# Side-chain changes in a nanobody designed against a bacterial GIY-YIG nuclease family protein

Target sequence: MSSWFLYLVRTERGALYTGVSTDVQRRLEQHDSGRGAKSLRGAGALRLAFCAEVGERARALSLEARVKRLGKAQKERLVAAQPPPDGLNELLEELSGHRGAASRSADEESS

Starting nanobody: EVQLVESGGGVVQPGGSLRLSCVASRIDYRFQTIAWYRQTPGNQRDWLATITIDGDTGYADSVKGRFTVSRDNAKNTVYLQMNSLRPEDTALYYCRDLAKNYWGQGTLVTVSS

This is the structural model for those sequences.
């Protein structure tokens, strides 16, 4: 069973795109050939700004959703910090802290 | 097929330093995001440090301040500078290209008096 990776790629204009994959290199090649995400077509050369092995598909999808909710500045802080895979949850809570503690999403939530 | 090759391991006294290197078997290979790991017998590989193509770095708390990862894109090489080495740093050290999920064969570091 292949492990899943959470990644962020940077476009030539500096934007950060978040994705998950079991084969990040192949996914990046798909983006370069125009067969990947539509939001990345025409974005120029992509550079891998963050990549972490996160294990199961469900965890990867959950982390992807949390990272996609971050604003640009918070994604930049994640990239600068380069957290280990087991430090992602803690960092994401810190980055979303003023909203995360009071979030109605709650639920998954727990407290 | 590409292989990653670690080098620079050896025996050193506590407090000493070593610099490990990670190179690819092909000169046209371009590293993406390289992570360093280490492993002791019977245990999982522990993540130590990561460096991206843009030079952003991250470190495990156990090595922060003592280890530095760097890259030289002209030589297509990634380094791990290990300072203030301790007996608990004794392990087999691996580099890994996370985008391509390639591992190296490992280089042994032994810290003993």
């Amino acid at each position: 069973m292949s492990s899943w990776f959470l990644y962020l790629v940077r476009t030539e204009r500096g934007a950060l795109y978040t994705g998950v994959s079991t084969d990040v290199q192949r996914r990046l090649e798909q983006h370069d050939s125009g067969r990947g995400a539509k939001s990345l077509r025409g974005a120029g050369a992509l550079r891998l700004a963050f990549c972490a092995e996160v294990g199961e598909r469900a965890r990867a999808l959950s982390l992807e959703a949390r990272v996609k909710r971050l604003g640009k500045a918070q994604k930049e802080r994640l990239v600068a910090a380069q957290p280990p895979p087991d430090g992602l949850n803690e960092l994401l809570e810190e980055l979303s802290g003023h909203r995360g503690a009071a979030s109605r999403s709650a639920d998954e939530e727990s407290s | 097929e590409v292989q990653l090759v670690e080098s620079g391991g050896g025996v050193v006294q506590p407090g000493g330093s070593l610099r490990l290197s990670c190179v690819a078997s092909r000169i046209d290979y371009r590293f993406q995001t390289i992570a360093w790991y280490r492993q002791t017998p019977g245990n999982q590989r522990d993540w130590l440090a990561t460096i991206t193509i843009d030079g952003d770095t991250g470190y495990a708390d156990s090595v922060k301040g003592r280890f530095t990862v760097s890259r030289d894109n002209a030589k297509n090489t990634v380094y791990l500078q290990m300072n203030s080495l301790r007996p608990e740093d004794t392990a087999l050290y691996y580099c890994r290209d996370l985008a391509k999920n390639y591992w190296g064969q490992g280089t042994l570091v032994t810290v003993s008096s």

The site on this bacterial GIY-YIG nuclease family protein spans strand residues Phe5 and Arg47 to Glu53, a helix bearing Val24 to Asp32, and a helix and loop running from Val79 to Pro84. In the starting design, the nanobody's CDR3 reached target Val24, Gln25, Cys51 and Glu53, its CDR2 met target Arg47 and Gln82, and its framework Trp47 lay against target Pro84. Residues are numbered sequentially along each chain, not by an antibody scheme.

All structures and effects on binding described here come from computation rather than experiment. Each variant was made from the best design so far and compared with it.

## Arg96Phe

The first variant placed phenylalanine at CDR3 position 96, where arginine formed a salt bridge with target Glu53. Predicted binding was greatly reduced, and the complex could not be modelled reliably. An uncharged ring cannot pair with a carboxylate, so the loss of the salt bridge is the likely cause.

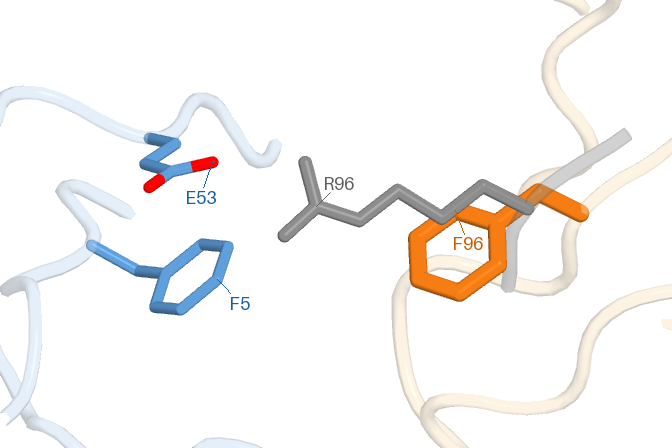
Arg96Phe near target Phe5 and Glu53, with the old side chain in gray, the new one in orange and target residues in blue. Each close-up shows one of several predicted models, with close polar atoms joined by dashes; the text follows the consensus of the predictions, so the two can differ.

## Thr57Pro and Gly58His

These neighbouring CDR2 residues only grazed the target, Thr57 at Ala80 to Gln82 and Gly58 at Ala81 and Gln82. The double variant was expected to be a much weaker binder, with no dependable placement. Proline restricts the backbone and histidine adds bulk where there was no side chain, so either could have disturbed the fit.

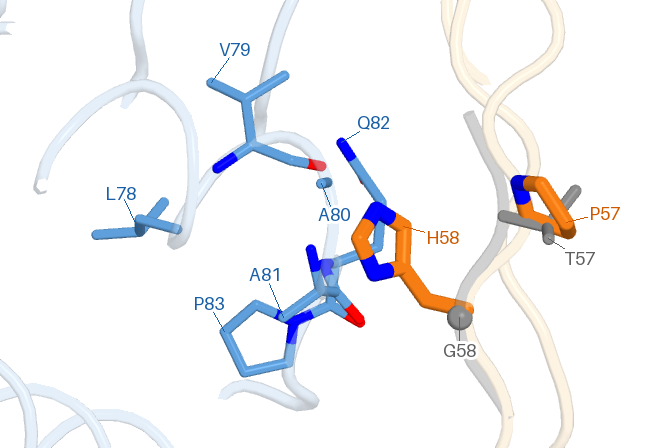
Thr57Pro and Gly58His laid onto the earlier pose, beside target Leu78 to Pro83.

## Asp54Ser and Leu98Pro

Asp54 in CDR2 lay against target Arg47 and formed a salt bridge with it, while Leu98 in CDR3 rested on target Cys51. Changing both was predicted to be very harmful and left the binding mode uncertain. The pair removed a charge and probably altered the shape of CDR3, but these effects could not be separated.

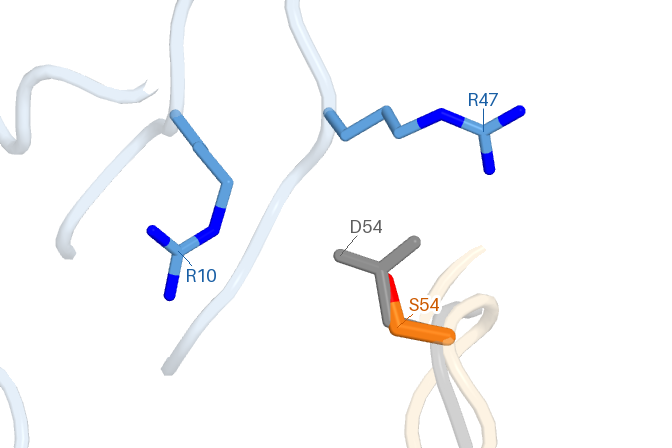
Asp54Ser with target Arg10 and Arg47.

## Arg96Asp

Aspartate replaced the CDR3 arginine that paired with target Glu53. Predicted binding fell sharply, and no trustworthy arrangement emerged. The charge reversal would have put two carboxylates near each other, plausibly turning attraction into repulsion.

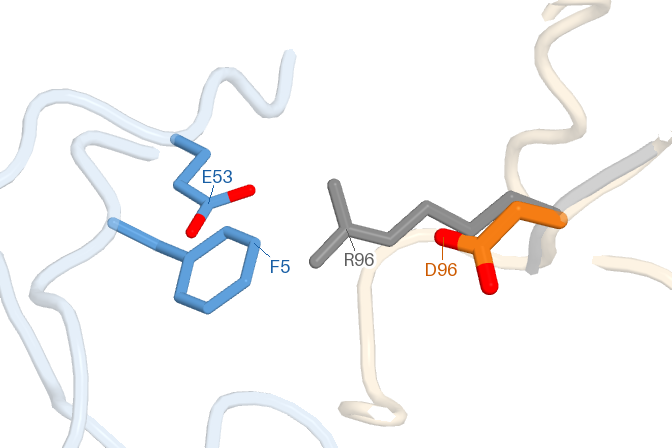
Arg96Asp laid onto the earlier pose, with target Phe5 and Glu53.

## Leu98Trp

The CDR3 leucine resting on target Cys51 was enlarged to tryptophan. This variant was expected to bind far more weakly and could not be positioned with confidence. A hydrophobic side chain was evidently not enough; the indole may have been too large for the space over the target strand.

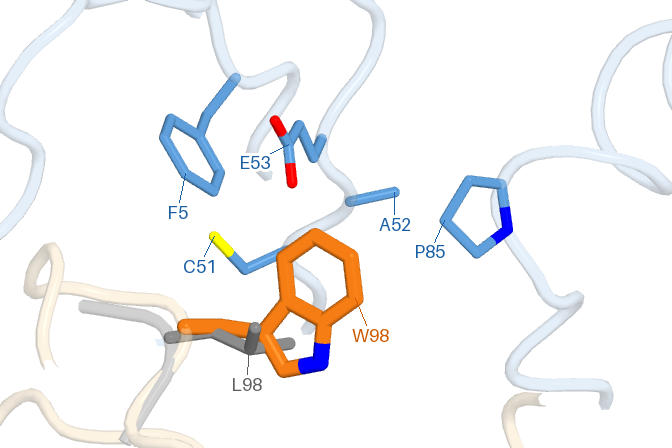
Leu98Trp with target Phe5, Cys51, Ala52, Glu53 and Pro85.

## Gly58Thr

Here CDR2 Gly58, in marginal contact with target Ala81 and Gln82, was changed alone. The change was predicted to be strongly harmful, leaving no reliable model of the complex. A branched side chain may not fit at this spot, or the nanobody may depend on the backbone freedom of glycine.

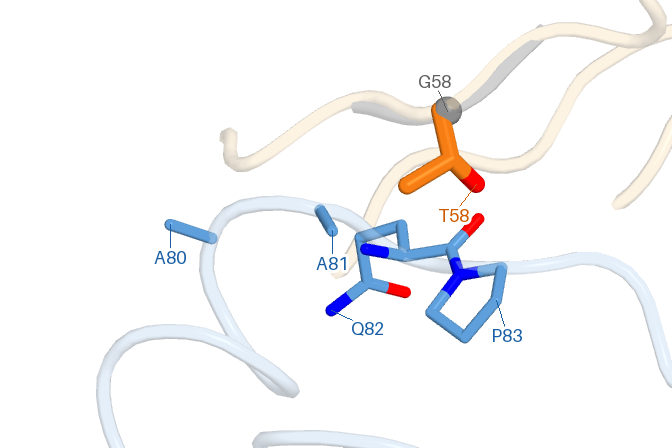
Gly58Thr laid onto the earlier pose, beside target Ala80 to Pro83.

## Lys100Thr

Lys100 in CDR3, which leaned on target Gln25, was shortened to threonine. Predicted binding was greatly improved, and this variant became the best design so far. Thr100 leaned on the same glutamine, so the contacts alone did not explain the gain. A compact, neutral side chain may suit this helix surface better than a long, charged one that must lose mobility on binding.

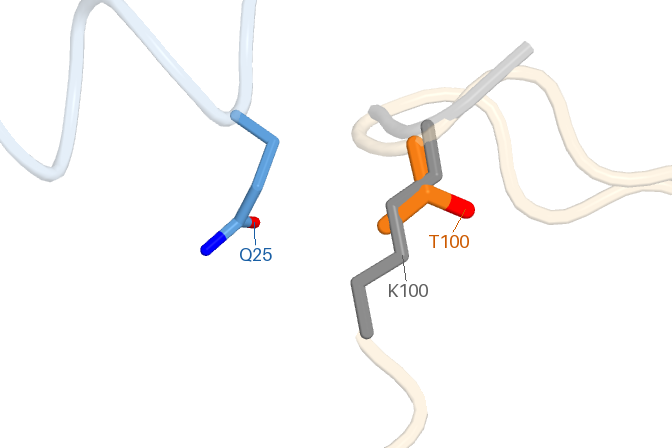
Lys100Thr with target Gln25.

## Gly58Ser and Arg96Lys

In the Thr100 design, CDR2 Gly58 still skimmed target Ala81 and Gln82, while CDR3 Arg96 touched target Phe5 and paired with target Glu53. The variant carrying serine and lysine was expected to be a much weaker binder, and its orientation was unresolved. Lysine preserved the charge, and Gly58Thr had already fared poorly alone, so suspicion fell on the serine, although neither change was isolated.

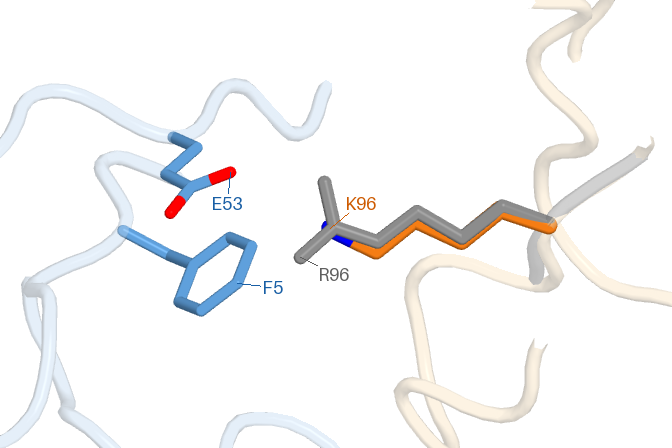
Arg96Lys laid onto the earlier pose, with target Phe5 and Glu53.

## Ile53Lys

CDR2 Ile53, which lay against target Arg47, was changed to lysine. A large reduction in binding was predicted. Lys53 gave up that contact and only brushed target Leu48, possibly because a positive charge was unwelcome so near the target arginine.

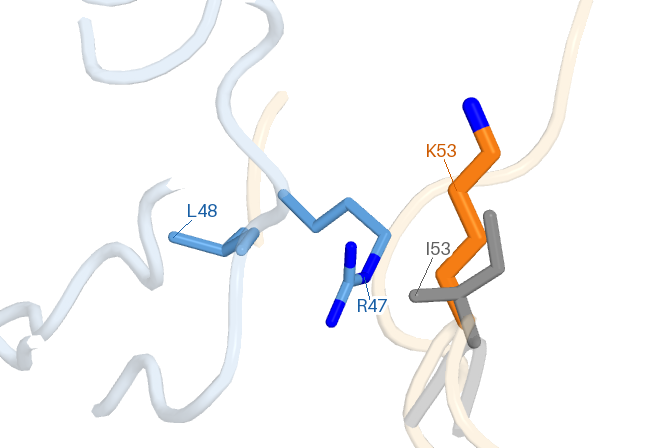
Ile53Lys with target Arg47 and Leu48.

## Asp54Thr

Threonine replaced CDR2 Asp54, which in the Thr100 design formed salt bridges with target Arg10 and Arg47. The change was predicted to be helpful and was carried forward with Thr100.

Thr54 made only faint contact with target Arg47, but CDR1 gained interactions. Nanobody Arg30 formed a salt bridge with target Asp32, and nanobody Arg26 hydrogen-bonded to target Gln25, although nanobody Asp28 also came near the like-charged target Asp32. Releasing the aspartate's salt bridges may have let the nanobody settle into a better overall position.

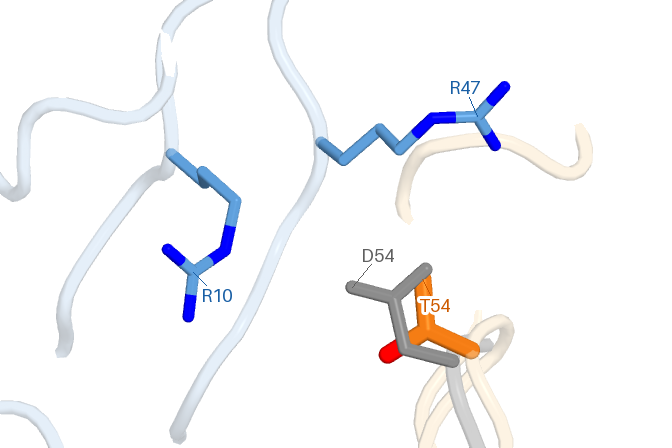
Asp54Thr with target Arg10 and Arg47.

## Ile53Pro

In the design carrying Thr54 and Thr100, CDR2 Ile53 had only slight contact with target Arg47 and Leu48. With proline there, predicted binding was essentially unchanged, and isoleucine was kept.

Pro53 sat against target Leu48, and nanobody Phe31 gained contacts with target Gln25 and Leu48. However, nanobody Arg26 and Arg30 lost hydrogen bonds to target Gln25 and the Leu46 backbone, respectively, and nanobody Asp28 traded one like-charged neighbour, target Asp32, for another, Glu29. The gains and losses appeared to cancel.

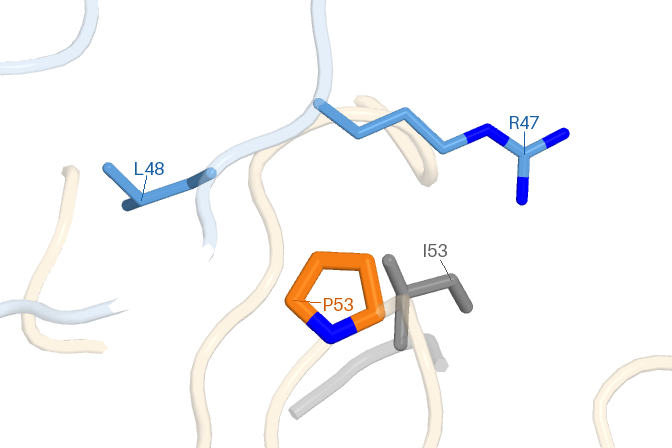
Ile53Pro with target Arg47 and Leu48.

## Leu98Arg

Arginine was introduced in place of the CDR3 leucine covering target Cys51. Predicted binding dropped steeply, and the model gave no credible placement. Together with the tryptophan and proline variants, this suggested that the site favors a moderately sized aliphatic side chain on an undistorted loop.

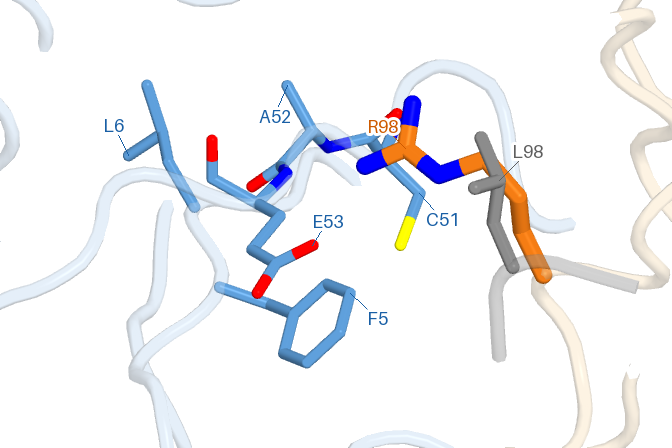
Leu98Arg laid onto the earlier pose, with target Phe5, Leu6 and Cys51 to Glu53.

## Phe31Leu and Ile53Leu

CDR1 Phe31 nestled against target Leu28, Asp32 and Leu46, whereas CDR2 Ile53 just reached target Arg47 and Leu48. With leucine at both positions, the nanobody was expected to be a far weaker binder.

Leu53 kept the same faint contacts, but Leu31 had no persistent partner. Nanobody Arg30 lost its salt bridge to target Asp32, and nanobody Gln32 replaced Arg26 in hydrogen-bonding to target Gln25. The pattern pointed to the missing aromatic ring, which may have anchored CDR1, although Phe31Leu was not tested alone.

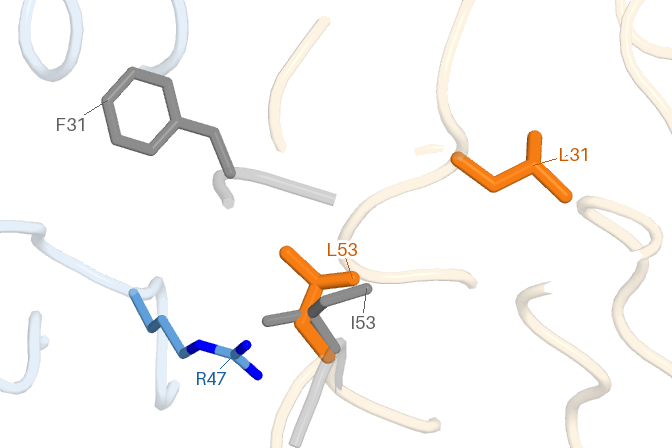
Phe31Leu and Ile53Leu near target Arg47, with the old binder laid onto the new pose.

## Phe31Leu and Gly58Asn

This variant changed CDR1 Phe31, seated on target Leu28, Asp32 and Leu46, together with CDR2 Gly58 at the fringe of target Ala81 and Gln82. The combination was predicted to be very harmful and yielded no well-defined complex. Either change could have been responsible, since every earlier variant altering either position had also lost predicted binding.

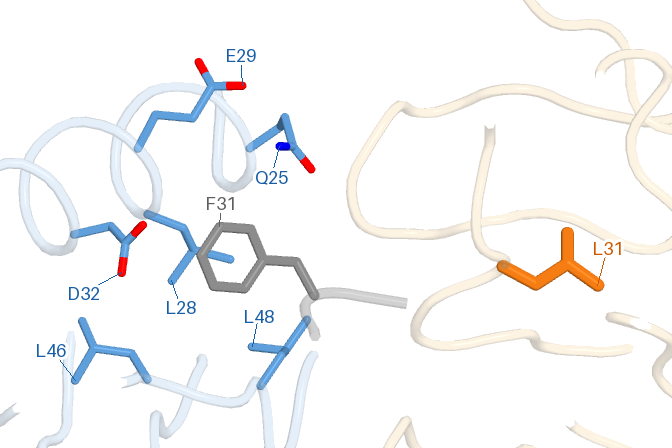
Phe31Leu laid onto the earlier pose, with target Gln25, Leu28, Glu29, Asp32, Leu46 and Leu48.

## Asp56Gly

CDR2 Asp56, which pressed against target Gln82, was reduced to glycine. Predicted binding was much weaker, and the nanobody's position became uncertain. The aspartate had no salt bridge with the target, so the likely costs were lost packing and a more flexible loop.

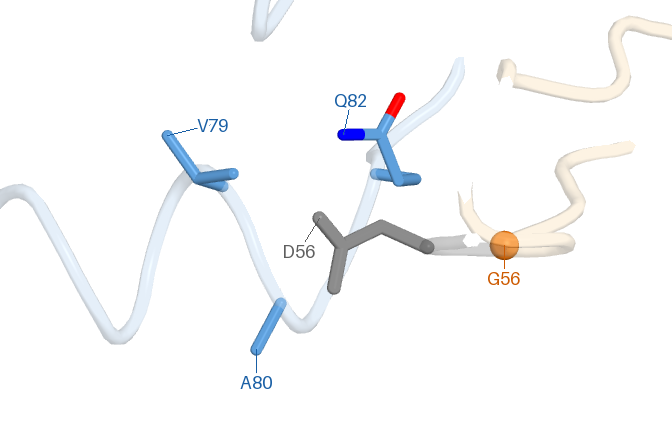
Asp56Gly with target Val79, Ala80 and Gln82.

## Arg26Glu and Arg96Lys

Two arginines were changed: Arg26 in CDR1, hydrogen-bonded to target Gln25, and Arg96 in CDR3, paired with target Glu53. Predicted binding was reduced, though less severely than in the other weakened variants.

Lys96 kept the salt bridge, while Glu26 made no lasting contact. Nanobody Phe31 shifted from target Asp32 toward Leu48, nanobody Asp56 reached target Val79, and nanobody Arg30 lost its hydrogen bond to the target Leu46 backbone. Lysine could therefore supply the charge at position 96, but the loss could not be assigned to one change.

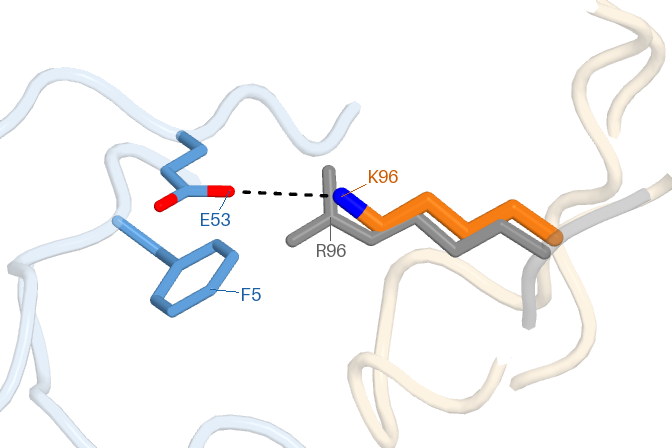
Arg96Lys with target Phe5 and Glu53.

## Thr33Ile and Thr52Asn

Both threonines were at the margin of contact, Thr33 in CDR1 with target Leu48, and Thr52 in CDR2 with target Leu48, Ala49 and Gln82. The double variant was expected to be a stronger binder and became the best design so far, retaining Thr54 and Thr100.

Ile33 packed against target Leu48, Phe50 and Cys51, while Asn52 hydrogen-bonded to the target Ala49 backbone and leaned on Gln82. Nanobody Phe31 added target Leu48 to its contacts, and nanobody Asp56 added Val79 and Ala80. The hydrogen bond from nanobody Arg26 disappeared, as did the like-charge approach of nanobody Asp28 to target Asp32. Covering the strand's nonpolar side chains and satisfying its backbone could both have helped, but their shares were unknown.

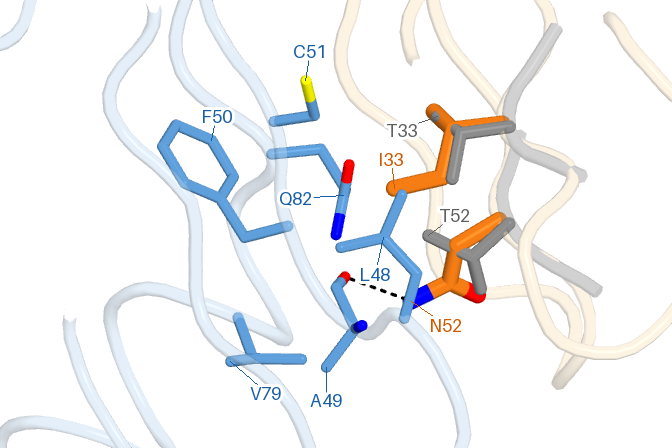
Thr33Ile and Thr52Asn with target Leu48 to Cys51, Val79 and Gln82.

## Arg30Asn and Asp56Gly

CDR1 Arg30 now formed a salt bridge with target Asp32, lay along target Arg47 and shared a backbone hydrogen bond with target Leu48. CDR2 Asp56 contacted target Val79, Ala80 and Gln82. Changing both was predicted to be highly harmful.

Asn30 held no consistent contact, Gly56 only grazed target Gln82, and nanobody Phe31 came away from target Leu28, Leu46 and Leu48. The release of CDR1 suggested an anchoring role for Arg30, but Asp56Gly had been very harmful by itself in the earlier prediction and might account for much of the loss.

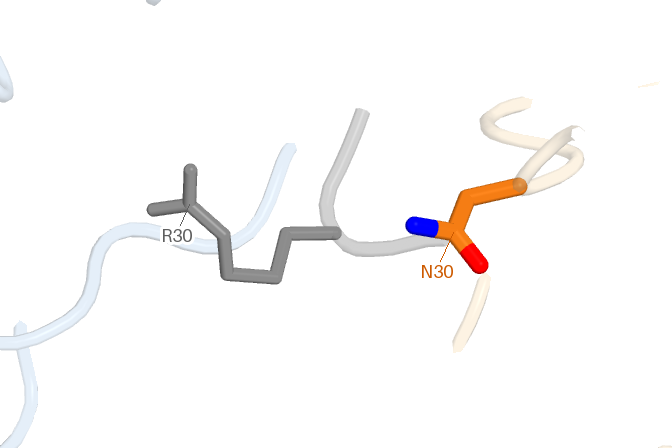
Arg30Asn, with the old binder laid onto the new pose.

## Asn52His and Asp56Asn

Both changes fell in CDR2, where Asn52 bonded to the target Ala49 backbone and touched Gln82, and Asp56 rested on target Val79, Ala80 and Gln82. Predicted binding was greatly reduced.

His52 packed on target Leu48 and Ala49 and hydrogen-bonded to both backbones. Asn56 bonded to the target Val79 backbone and stayed against Ala80 and Gln82, while nanobody Phe31 lost target Leu46. These contacts did not readily explain so large a drop, and they showed that added hydrogen bonds need not improve a prediction.

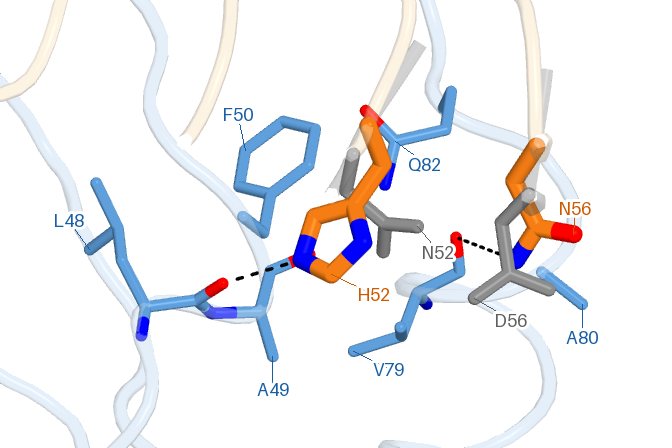
Asn52His and Asp56Asn with target Leu48 to Phe50, Val79, Ala80 and Gln82.

## The resulting design and what the target favors

The best design overall carried Thr33Ile, Thr52Asn, Asp54Thr and Lys100Thr. Its interface was modelled with confidence, and it was expected to be a much stronger binder than the starting nanobody.

Final nanobody: EVQLVESGGGVVQPGGSLRLSCVASRIDYRFQIIAWYRQTPGNQRDWLATINITGDTGYADSVKGRFTVSRDNAKNTVYLQMNSLRPEDTALYYCRDLATNYWGQGTLVTVSS

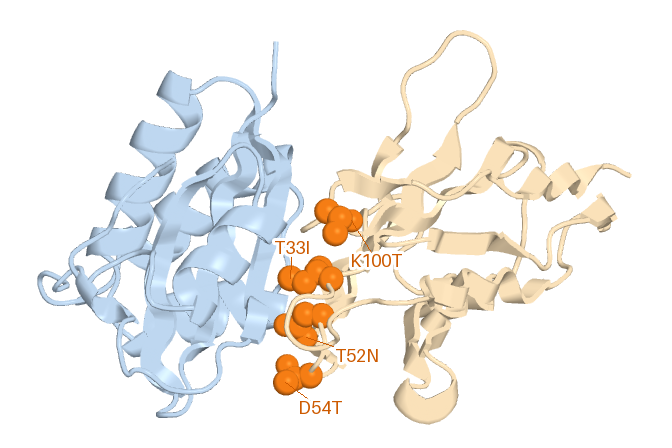
The final complex, with the target in pale blue, the binder in pale orange and side chains that differ from the start as orange spheres.

The predictions favored nonpolar cover for the target's Leu48 to Cys51 strand, supplied by nanobody Ile33 and Leu98, with nanobody Asn52 bonding to its backbone. Beside it, an aromatic residue at nanobody position 31 suited target Leu28, Leu46 and Leu48. Positive side chains met two target acids, nanobody Arg30 at Asp32 and Arg96 at Glu53. The support for positions 30, 31, 33 and 52 came only from paired changes.

At the target's Val24 and Gln25, the predictions favored the packing and backbone hydrogen bond of nanobody Ala99, with a compact, neutral threonine at position 100. Toward target Val79 to Gln82, they favored keeping nanobody Asp56 and Gly58. Nanobody Trp47 on target Pro84 and Asn101 on target Phe5 completed the interface but were never varied. Near target Arg47, threonine at position 54 was preferred to a salt-bridging aspartate.

The predictions argued against losing the positive charge at nanobody position 96, placing a bulky or charged residue at 98, introducing lysine at 53, removing the side chain at 56 or adding one at 58.